Side chains at the interface of a minibinder and a glutathione S-transferase

A glycine, with no side chain to offer, closes the sequence of our target, a glutathione S-transferase from Actinomycetes. It belongs to a site made of a stretch of helix and the loops nearby, and we approach that site with an 89-residue minibinder. Nothing here is measured: the structures and the effects on binding are all computed predictions.

Here is the target: MTDLLHLCSEQEWATYRAAGEIVPPSLTTDGFVHLSTPEQVHLPANRLFRGRTDLVVLHVDPEALPGEVRWEPGVPGDPASMRFPHHYAAIPTGAVRRVESFPPGDDGLFG

Here is the starting binder: MTEYEKAFLKALDLFLEIFNLAMEELGKVNEEAFAFHQELHKTRLRIKAIKNSPERGTPKGTKLLEEVYQVLEKQLAQVKALIAEYNAQ

This is the structural model for those sequences.
């Protein structure tokens, strides 16, 4: 089963690693942690983080996830076929298999 | 500039035009829009593949970029048609 991906800044990852768990703002505001597949990650990266040079991708082992994963539209109004994995709890940093620097390409876009 | 560099910049500029139109005007409000975004991303990956291949800087690479440019011209027409259809709803 392919790893699931979480986008965050280098600084956010440093904070999560020190705390032992991934607790992004979406967990409080929406109830879940945003994830994506490797084939999807460019979508949120280019929609939300265009121009950033400090992003990393956290490669999460889906079998190490302690909570419920729902495959739902990324934002309200997105097509029903456009589904992203949402993890309805904090993610322990022990579930992260590797951290990959994720800079924009020559065209200023991710992926 | 070399012929390769000219072809590369032409393809890149047209891709960015289409991408910005899709992101600003089209969005992802239906299945057709989502499918278009997926196909546009594949075209971007073709540009990257040529740049990262032995064909980089060569006449073959230039021809491949010209072929990609033709695909992008069709995708420009497609995004404009989708935007018009979306706005008519």
């Amino acid at each position: 089963m392919t790893d699931l991906l979480h986008l965050c800044s280098e600084q956010e990852w440093a904070t999560y690693r020190a705390a032992g768990e991934i607790v992004p703002p979406s967990l409080t505001t929406d109830g879940f942690v945003h994830l994506s597949t490797p084939e999807q990650v460019h979508l949120p990266a280019n929609r939300l983080f265009r121009g950033r040079t400090d992003l990393v991708v956290l490669h999460v082992d889906p079998e190490a996830l302690p909570g419920e994963v729902r495959w739902e539209p990324g934002v309200p109004g997105d097509p029903a076929s456009m589904r992203f994995p949402h993890h309805y709890a904090a993610i322990p940093t022990g579930a992260v298999r590797r951290v990959e620097s994720f800079p924009p390409g020559d065209d200023g876009l991710f992926g | 500039m070399t012929e390769y560099e000219k072809a590369f910049l032409k393809a890149l500029d047209l891709f960015l035009e289409i991408f910005n139109l899709a992101m600003e005007e089209l969005g992802k409000v239906n299945e057709e829009a989502f499918a278009f975004h997926q196909e546009l991303h594949k075209t971007r990956l073709r540009i990257k593949a040529i740049k990262n291949s032995p064909e980089r800087g060569t006449p073959k690479g230039t021809k491949l970029l010209e072929e990609v440019y033709q695909v992008l011209e069709k995708q420009l027409a497609q995004v404009k048609a989708l935007i018009a259809e979306y706005n008519a709803q």

Each variant is made from the best design so far, which we call the baseline, and is compared with it. Substitutions are always in the binder.

Carrying L12V+N30R+E31K, the binder is predicted to attach less firmly. These substitutions shorten a side chain in its first helix and put positive charges in the connecting loop and second helix. Neither the start nor the variant can be placed reliably on the target, so contacts offer no explanation.

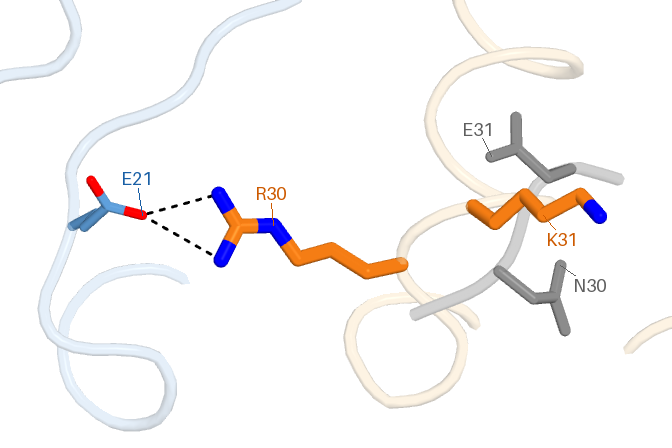
Binder substitutions E31K and N30R are overlaid near target E21, with old side chains in gray, new ones in orange and target residues in blue. Each close-up shows one of several predicted models, with close polar atoms joined by dashes; the text goes by what most predictions agree on, which may be fewer bonds.

Introduced into the baseline, N30I produces a predicted loss in binding. A polar loop residue becomes a branched hydrophobic one, but the binder's position remains too uncertain to tell us why that hurts. We keep the starting design.

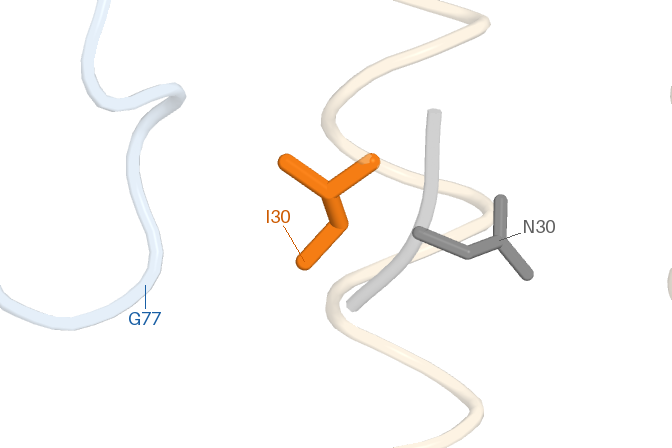
An overlay shows binder substitution N30I with target G77.

With R44F, modelled affinity decreases relative to the baseline. The second helix trades a positive charge for an aromatic ring. Again we have no dependable arrangement of the two proteins to interpret, and the arginine stays.

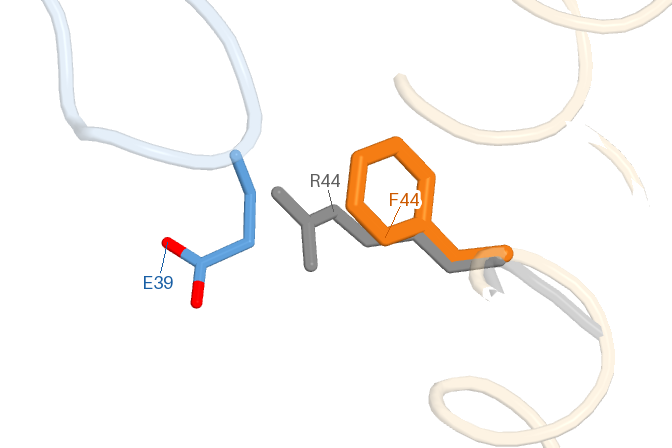
Binder substitution R44F appears in overlay with target E39.

K28Y is strongly favorable for predicted binding. The binder now takes up a well-defined position, with the new tyrosine in its loop resting against target L43, R47 and M82. Leucine, methionine and the hydrocarbon stem of arginine make a good surface for a ring, whereas lysine probably covers it poorly and brings a positive charge toward R47. This variant becomes the baseline.

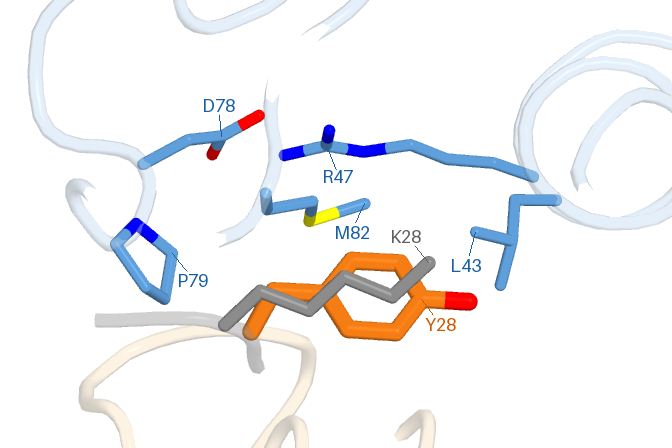
Binder substitution K28Y is shown among target L43, R47, D78, P79 and M82.

Carrying N30Y+E31I+R44V, the binder is expected to hold far less firmly, and its placement becomes uncertain. In the baseline, binder N30 only grazes target P79, while binder E31 lies against that proline and hydrogen-bonds to target S81 and the backbone of A80 and S81. Binder R44 forms a salt bridge with target D107, leans on L109 and hydrogen-bonds to the backbone of L109 and G111. Isoleucine and valine cannot supply those polar bonds, which is a likely cause, though we cannot divide the blame.

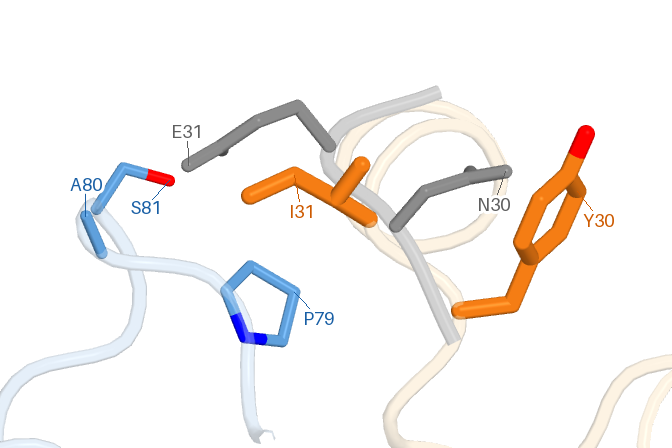
Binder substitutions E31I and N30Y are overlaid beside target P79, A80 and S81.

Introduced into the baseline, Y28D+R44I+K51R produces a large loss in computed binding, leaving no trustworthy picture of the complex. The binder gives up both its loop ring and the bonds of R44. Binder K51, on the second helix, pairs with target D106 in the baseline. Since arginine preserves that charge, suspicion falls mainly on the other two substitutions.

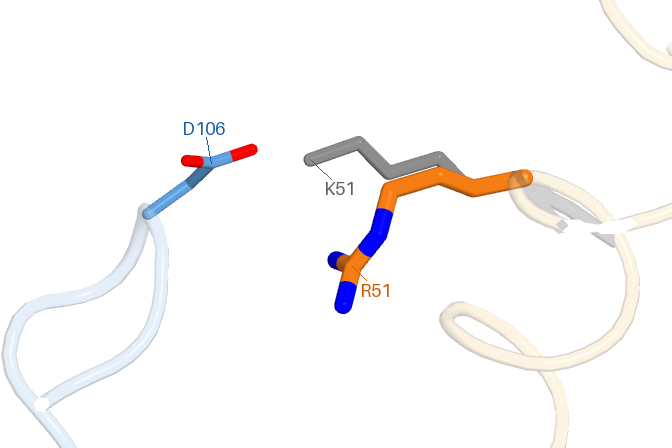
An overlay shows binder substitution K51R with target D106.

With R44E alone, predicted affinity falls far below the baseline, and the binder has no settled position. Here we can assign the loss to a single residue. Arginine offers positive charge to target D107 and hydrogen-bond donors to the nearby backbone. Glutamate offers neither, and is presumably repelled by the aspartate.

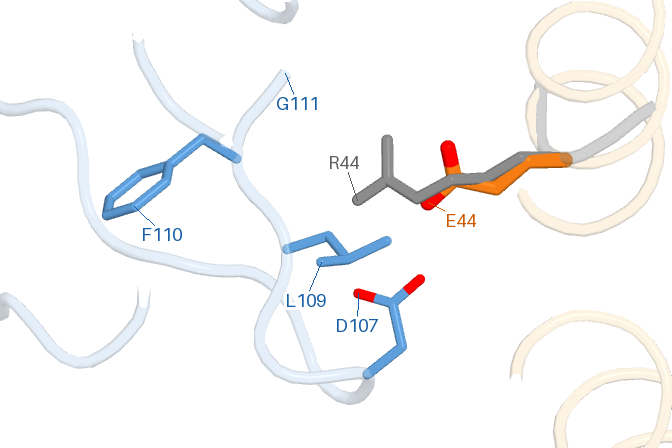
Binder substitution R44E is overlaid beside target D107, L109, F110 and G111.

Y28F is favorable for modelled binding and gives us a new baseline. The ring still sits against target L43, R47 and M82. Elsewhere, binder F34 gains contact with target P79, while binder L16 loses contact with target D107. The hydroxyl appears dispensable, and removing it may let the binder settle a little differently, but the ring's own contacts do not explain the gain.

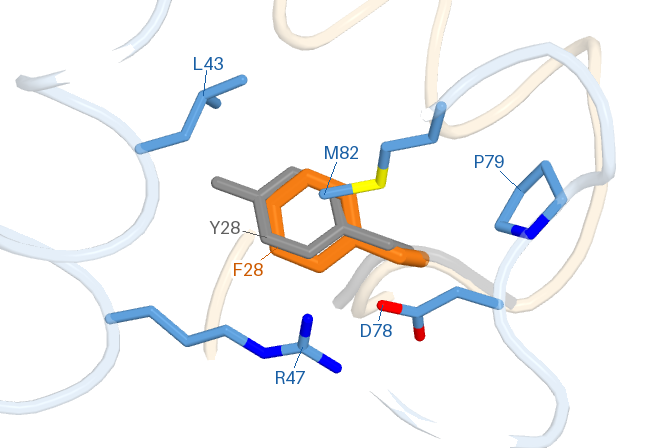
Binder substitution Y28F is drawn with target L43, R47, D78, P79 and M82.

Carrying F19Y, the binder is predicted to attach about as firmly as before. Either ring, projecting from the first helix, lies against target R50 and L109, and the added hydroxyl shows no bonding partner. Binder L12 and L16 pick up contacts with target D106 and D107 respectively, while binder R44 loses a hydrogen bond to the backbone of target F110. These shifts may cancel, and we keep F19.

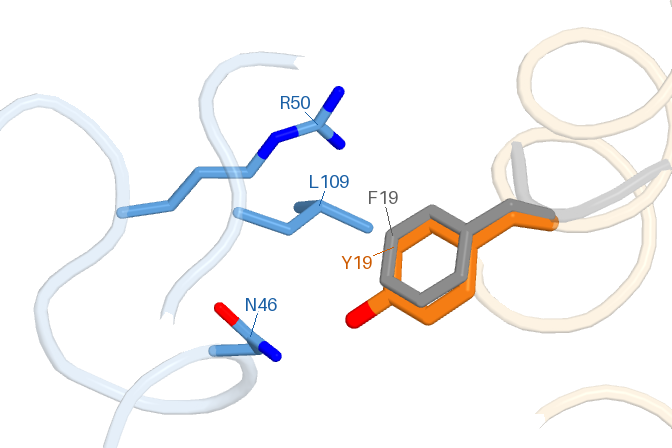
Binder substitution F19Y appears beside target N46, R50 and L109.

Introduced into the baseline, F28W+F34P+K51M produces a steep predicted loss, and the binder can no longer be placed with confidence. Tryptophan enlarges the ring facing target L43, R47 and M82. Proline removes the ring that covers target P79 and M82, and may distort the binder's second helix. Methionine cannot keep the salt bridge to target D106. Any of these could contribute.

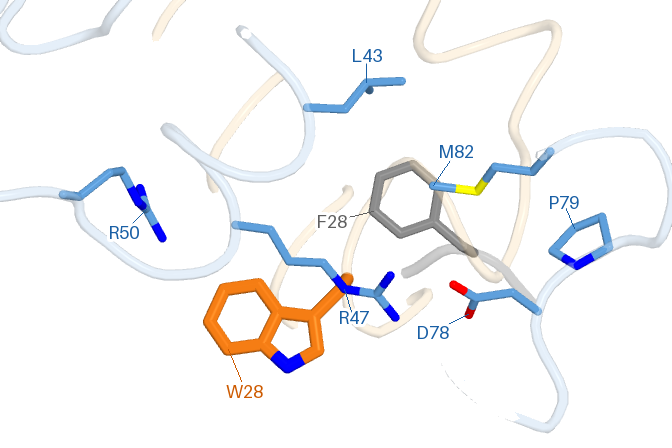
Binder substitution F28W is overlaid among target L43, R47, R50, D78, P79 and M82.

With F28D, computed affinity drops far below the baseline, and the complex loses its defined arrangement. A short, charged side chain replaces the ring against target L43, R47 and M82. You might expect aspartate to pair with that arginine, but the result suggests that this patch depends on broad nonpolar contact.

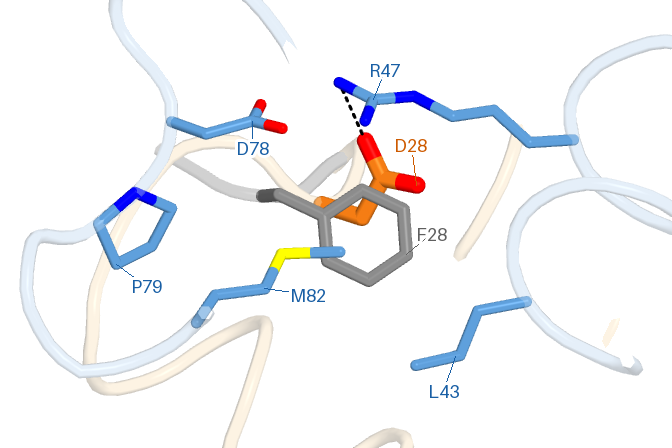
Binder substitution F28D is shown with target L43, R47, D78, P79 and M82.

F8Y has essentially no effect on predicted binding. The phenylalanine, early in the binder's first helix, makes no lasting contact with the target, whereas tyrosine reaches target D106 with a hydrogen bond. Such a bond may do little more than replace one to water. The baseline is unchanged.

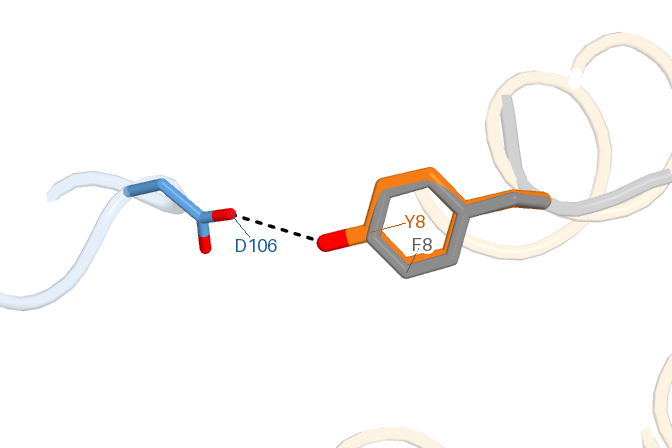
Binder substitution F8Y is drawn beside target D106.

Carrying F8Y+L12R+F15H, the binder is predicted to attach more firmly, and all three first-helix substitutions go forward. Binder Y8 touches and hydrogen-bonds to target D106. Binder R12 keeps the leucine's contact with target D107 and adds a salt bridge to D106. Binder H15 only brushes target D107 and L109, where phenylalanine rested on L109, and binder L16 now meets that leucine.

Meanwhile, binder K51 loses its salt bridge to target D106, and binder R44 its bond to the backbone of target F110. Arginine beside an acidic loop is an appealing explanation for the net gain, particularly as F8Y alone is neutral, but neither L12R nor F15H is tested by itself.

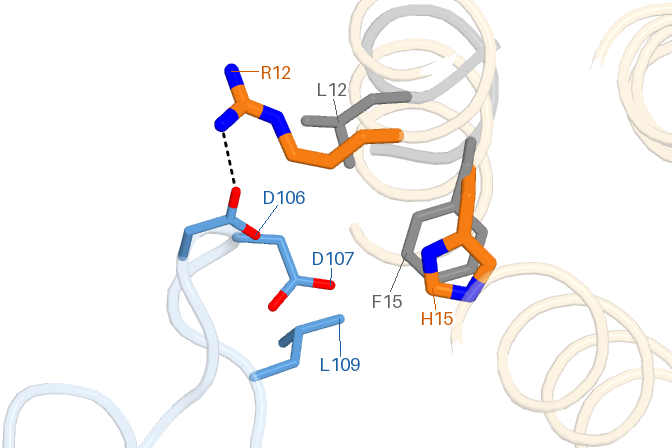
Binder substitutions L12R and F15H appear with target D106, D107 and L109.

Introduced into this baseline, N20S produces no appreciable change in modelled binding. The asparagine, on the first helix, hydrogen-bonds to target R50, while the shorter serine scarcely reaches it. That bond seems to be worth little, and with nothing gained we retain N20.

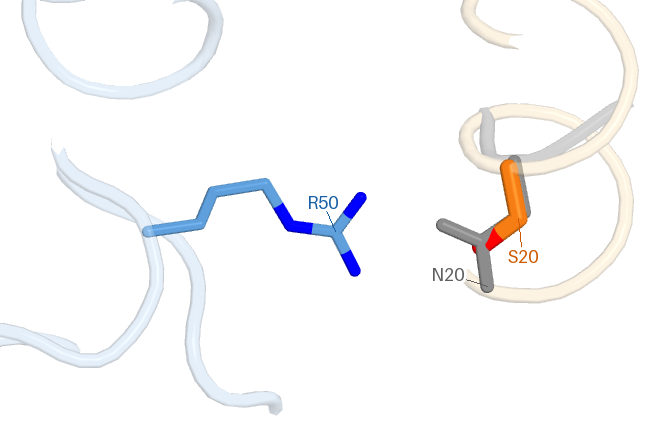
Binder substitution N20S is shown next to target R50.

With L16V+F28W+R44A, predicted affinity decreases sharply, although the binder still has a defined position. Binder residue 16 shifts from target L109 to D107. The tryptophan keeps the ring's contacts with target L43, R47 and M82 and adds P79, while binder F34 moves from target P79 to L43. Alanine at binder position 44 loses the salt bridge, backbone bonds and packing of the arginine. That loss is a plausible cause, given R44E, but the larger ring may also carry a cost.

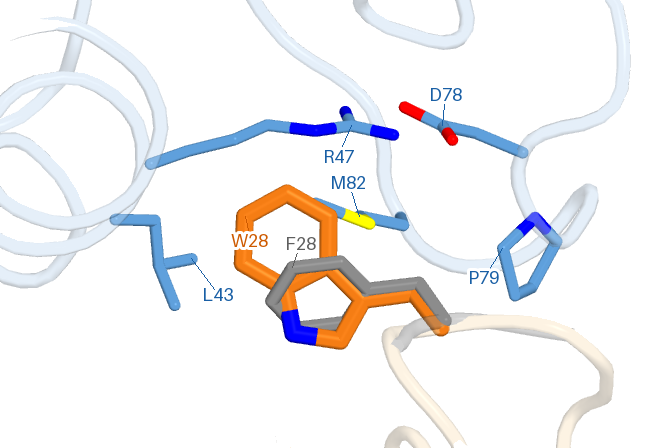
Binder substitution F28W is drawn among target L43, R47, D78, P79 and M82.

N20E is about neutral for computed binding and is not kept. The hydrogen bond to target R50 becomes a salt bridge, whose attraction may be offset by the cost of drawing charges out of water. Asparagine, serine and glutamate all fare alike here, which suggests a tolerant position.

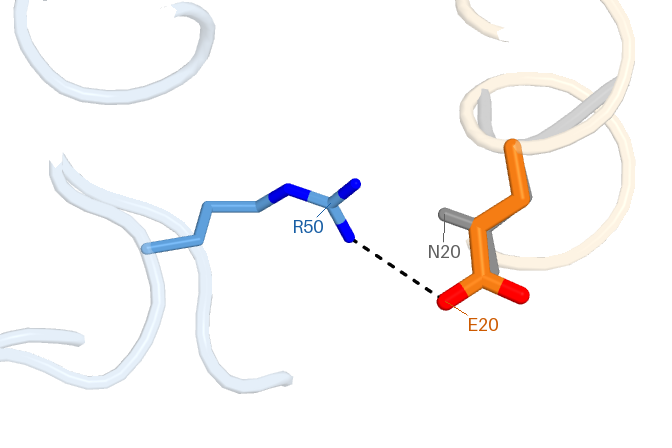
Binder substitution N20E appears beside target R50.

Carrying F28Y, the binder is expected to attach with roughly equal firmness, so phenylalanine stays. Both rings meet target L43, R47 and M82, and binder F34 gains a contact with target L43. Recall that phenylalanine comes out ahead in the earlier comparison. Its advantage apparently depends on the rest of the binder, so we should not conclude that this patch rejects a hydroxyl.

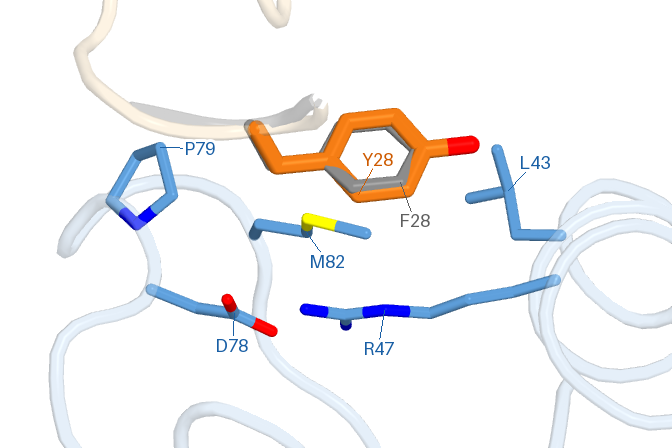
Binder substitution F28Y is shown with target L43, R47, D78, P79 and M82.

Introduced alone, L16V produces no net change in predicted binding, and the baseline stands. The smaller side chain exchanges contact with target L109 for contact with D107, just as it does in L16V+F28W+R44A. That variant's large loss therefore probably comes from R44A, F28W or the combination.

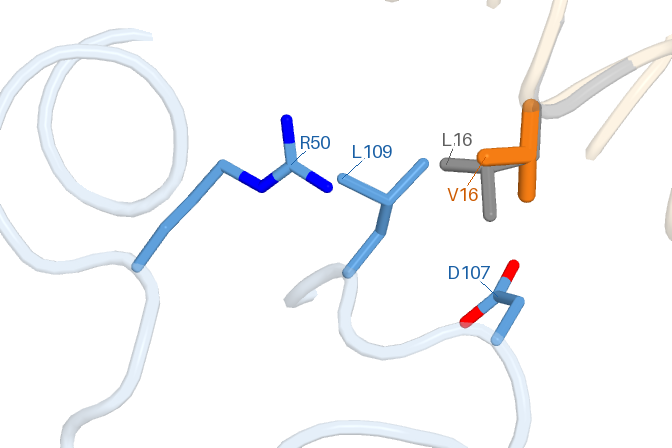
Binder substitution L16V is drawn with target R50, D107 and L109.

With Y8E, modelled affinity roughly matches the baseline, which we keep. The tyrosine's hydrogen bond and packing with target D106 give way to a negative charge near that aspartate. We would expect a penalty, but binder K51 regains its salt bridge to D106 and may compensate. Together with the neutral F8Y, this suggests that binder position 8 contributes little.

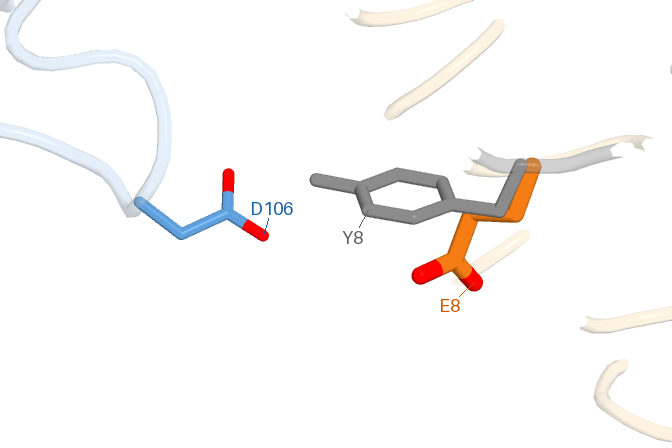
Binder substitution Y8E appears next to target D106.

The best design overall is thus the start with F8Y+L12R+F15H+K28F. It has a confidently modelled interface and is predicted to bind far better than the starting binder.

Here is its sequence: MTEYEKAYLKARDLHLEIFNLAMEELGFVNEEAFAFHQELHKTRLRIKAIKNSPERGTPKGTKLLEEVYQVLEKQLAQVKALIAEYNAQ

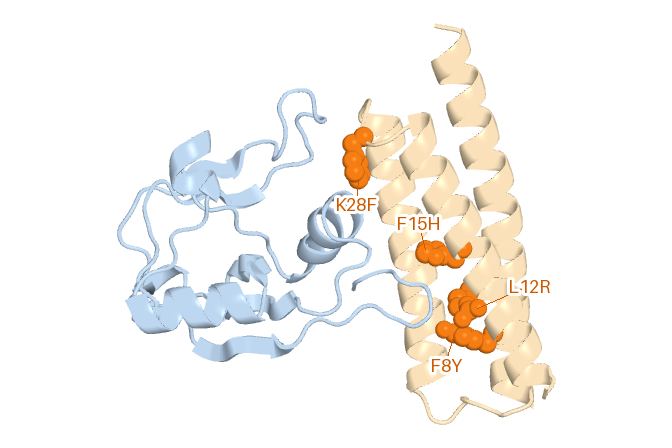
The whole final complex shows the target in pale blue and the binder in pale orange, with the side chains that differ from the start as orange spheres.

So what does this target want from a binder? The predictions favor, above all, a phenylalanine or tyrosine at binder position 28 against target L43, R47 and M82, and an arginine at binder position 44 to engage target D107 and the backbone running out to the last glycine, G111. They also favor binder Y8, R12 and H15 as a group beside the acidic loop that holds target D106 and D107.

Around these, the modelled interface uses binder E31 to hydrogen-bond with target A80 and S81, binder F34 to cover target P79 and M82, and binder F19, where tyrosine also serves, to lie against target N46, R50 and L109. Binder M23, H41 and K48 meet target R47, H42 and G111 respectively. Those last positions are never varied, and E31 and F34 change only alongside other residues, so their individual worth remains open.

The predictions are largely indifferent to the single substitutions tried at binder positions 8, 16 and 20, even when these add a hydrogen bond or salt bridge. They counsel caution with tryptophan at 28, proline at 34 and replacements at 30 or 31, all seen only in variants that fare worse. Most clearly, they argue against putting a charged side chain at binder position 28 or giving up the arginine at 44.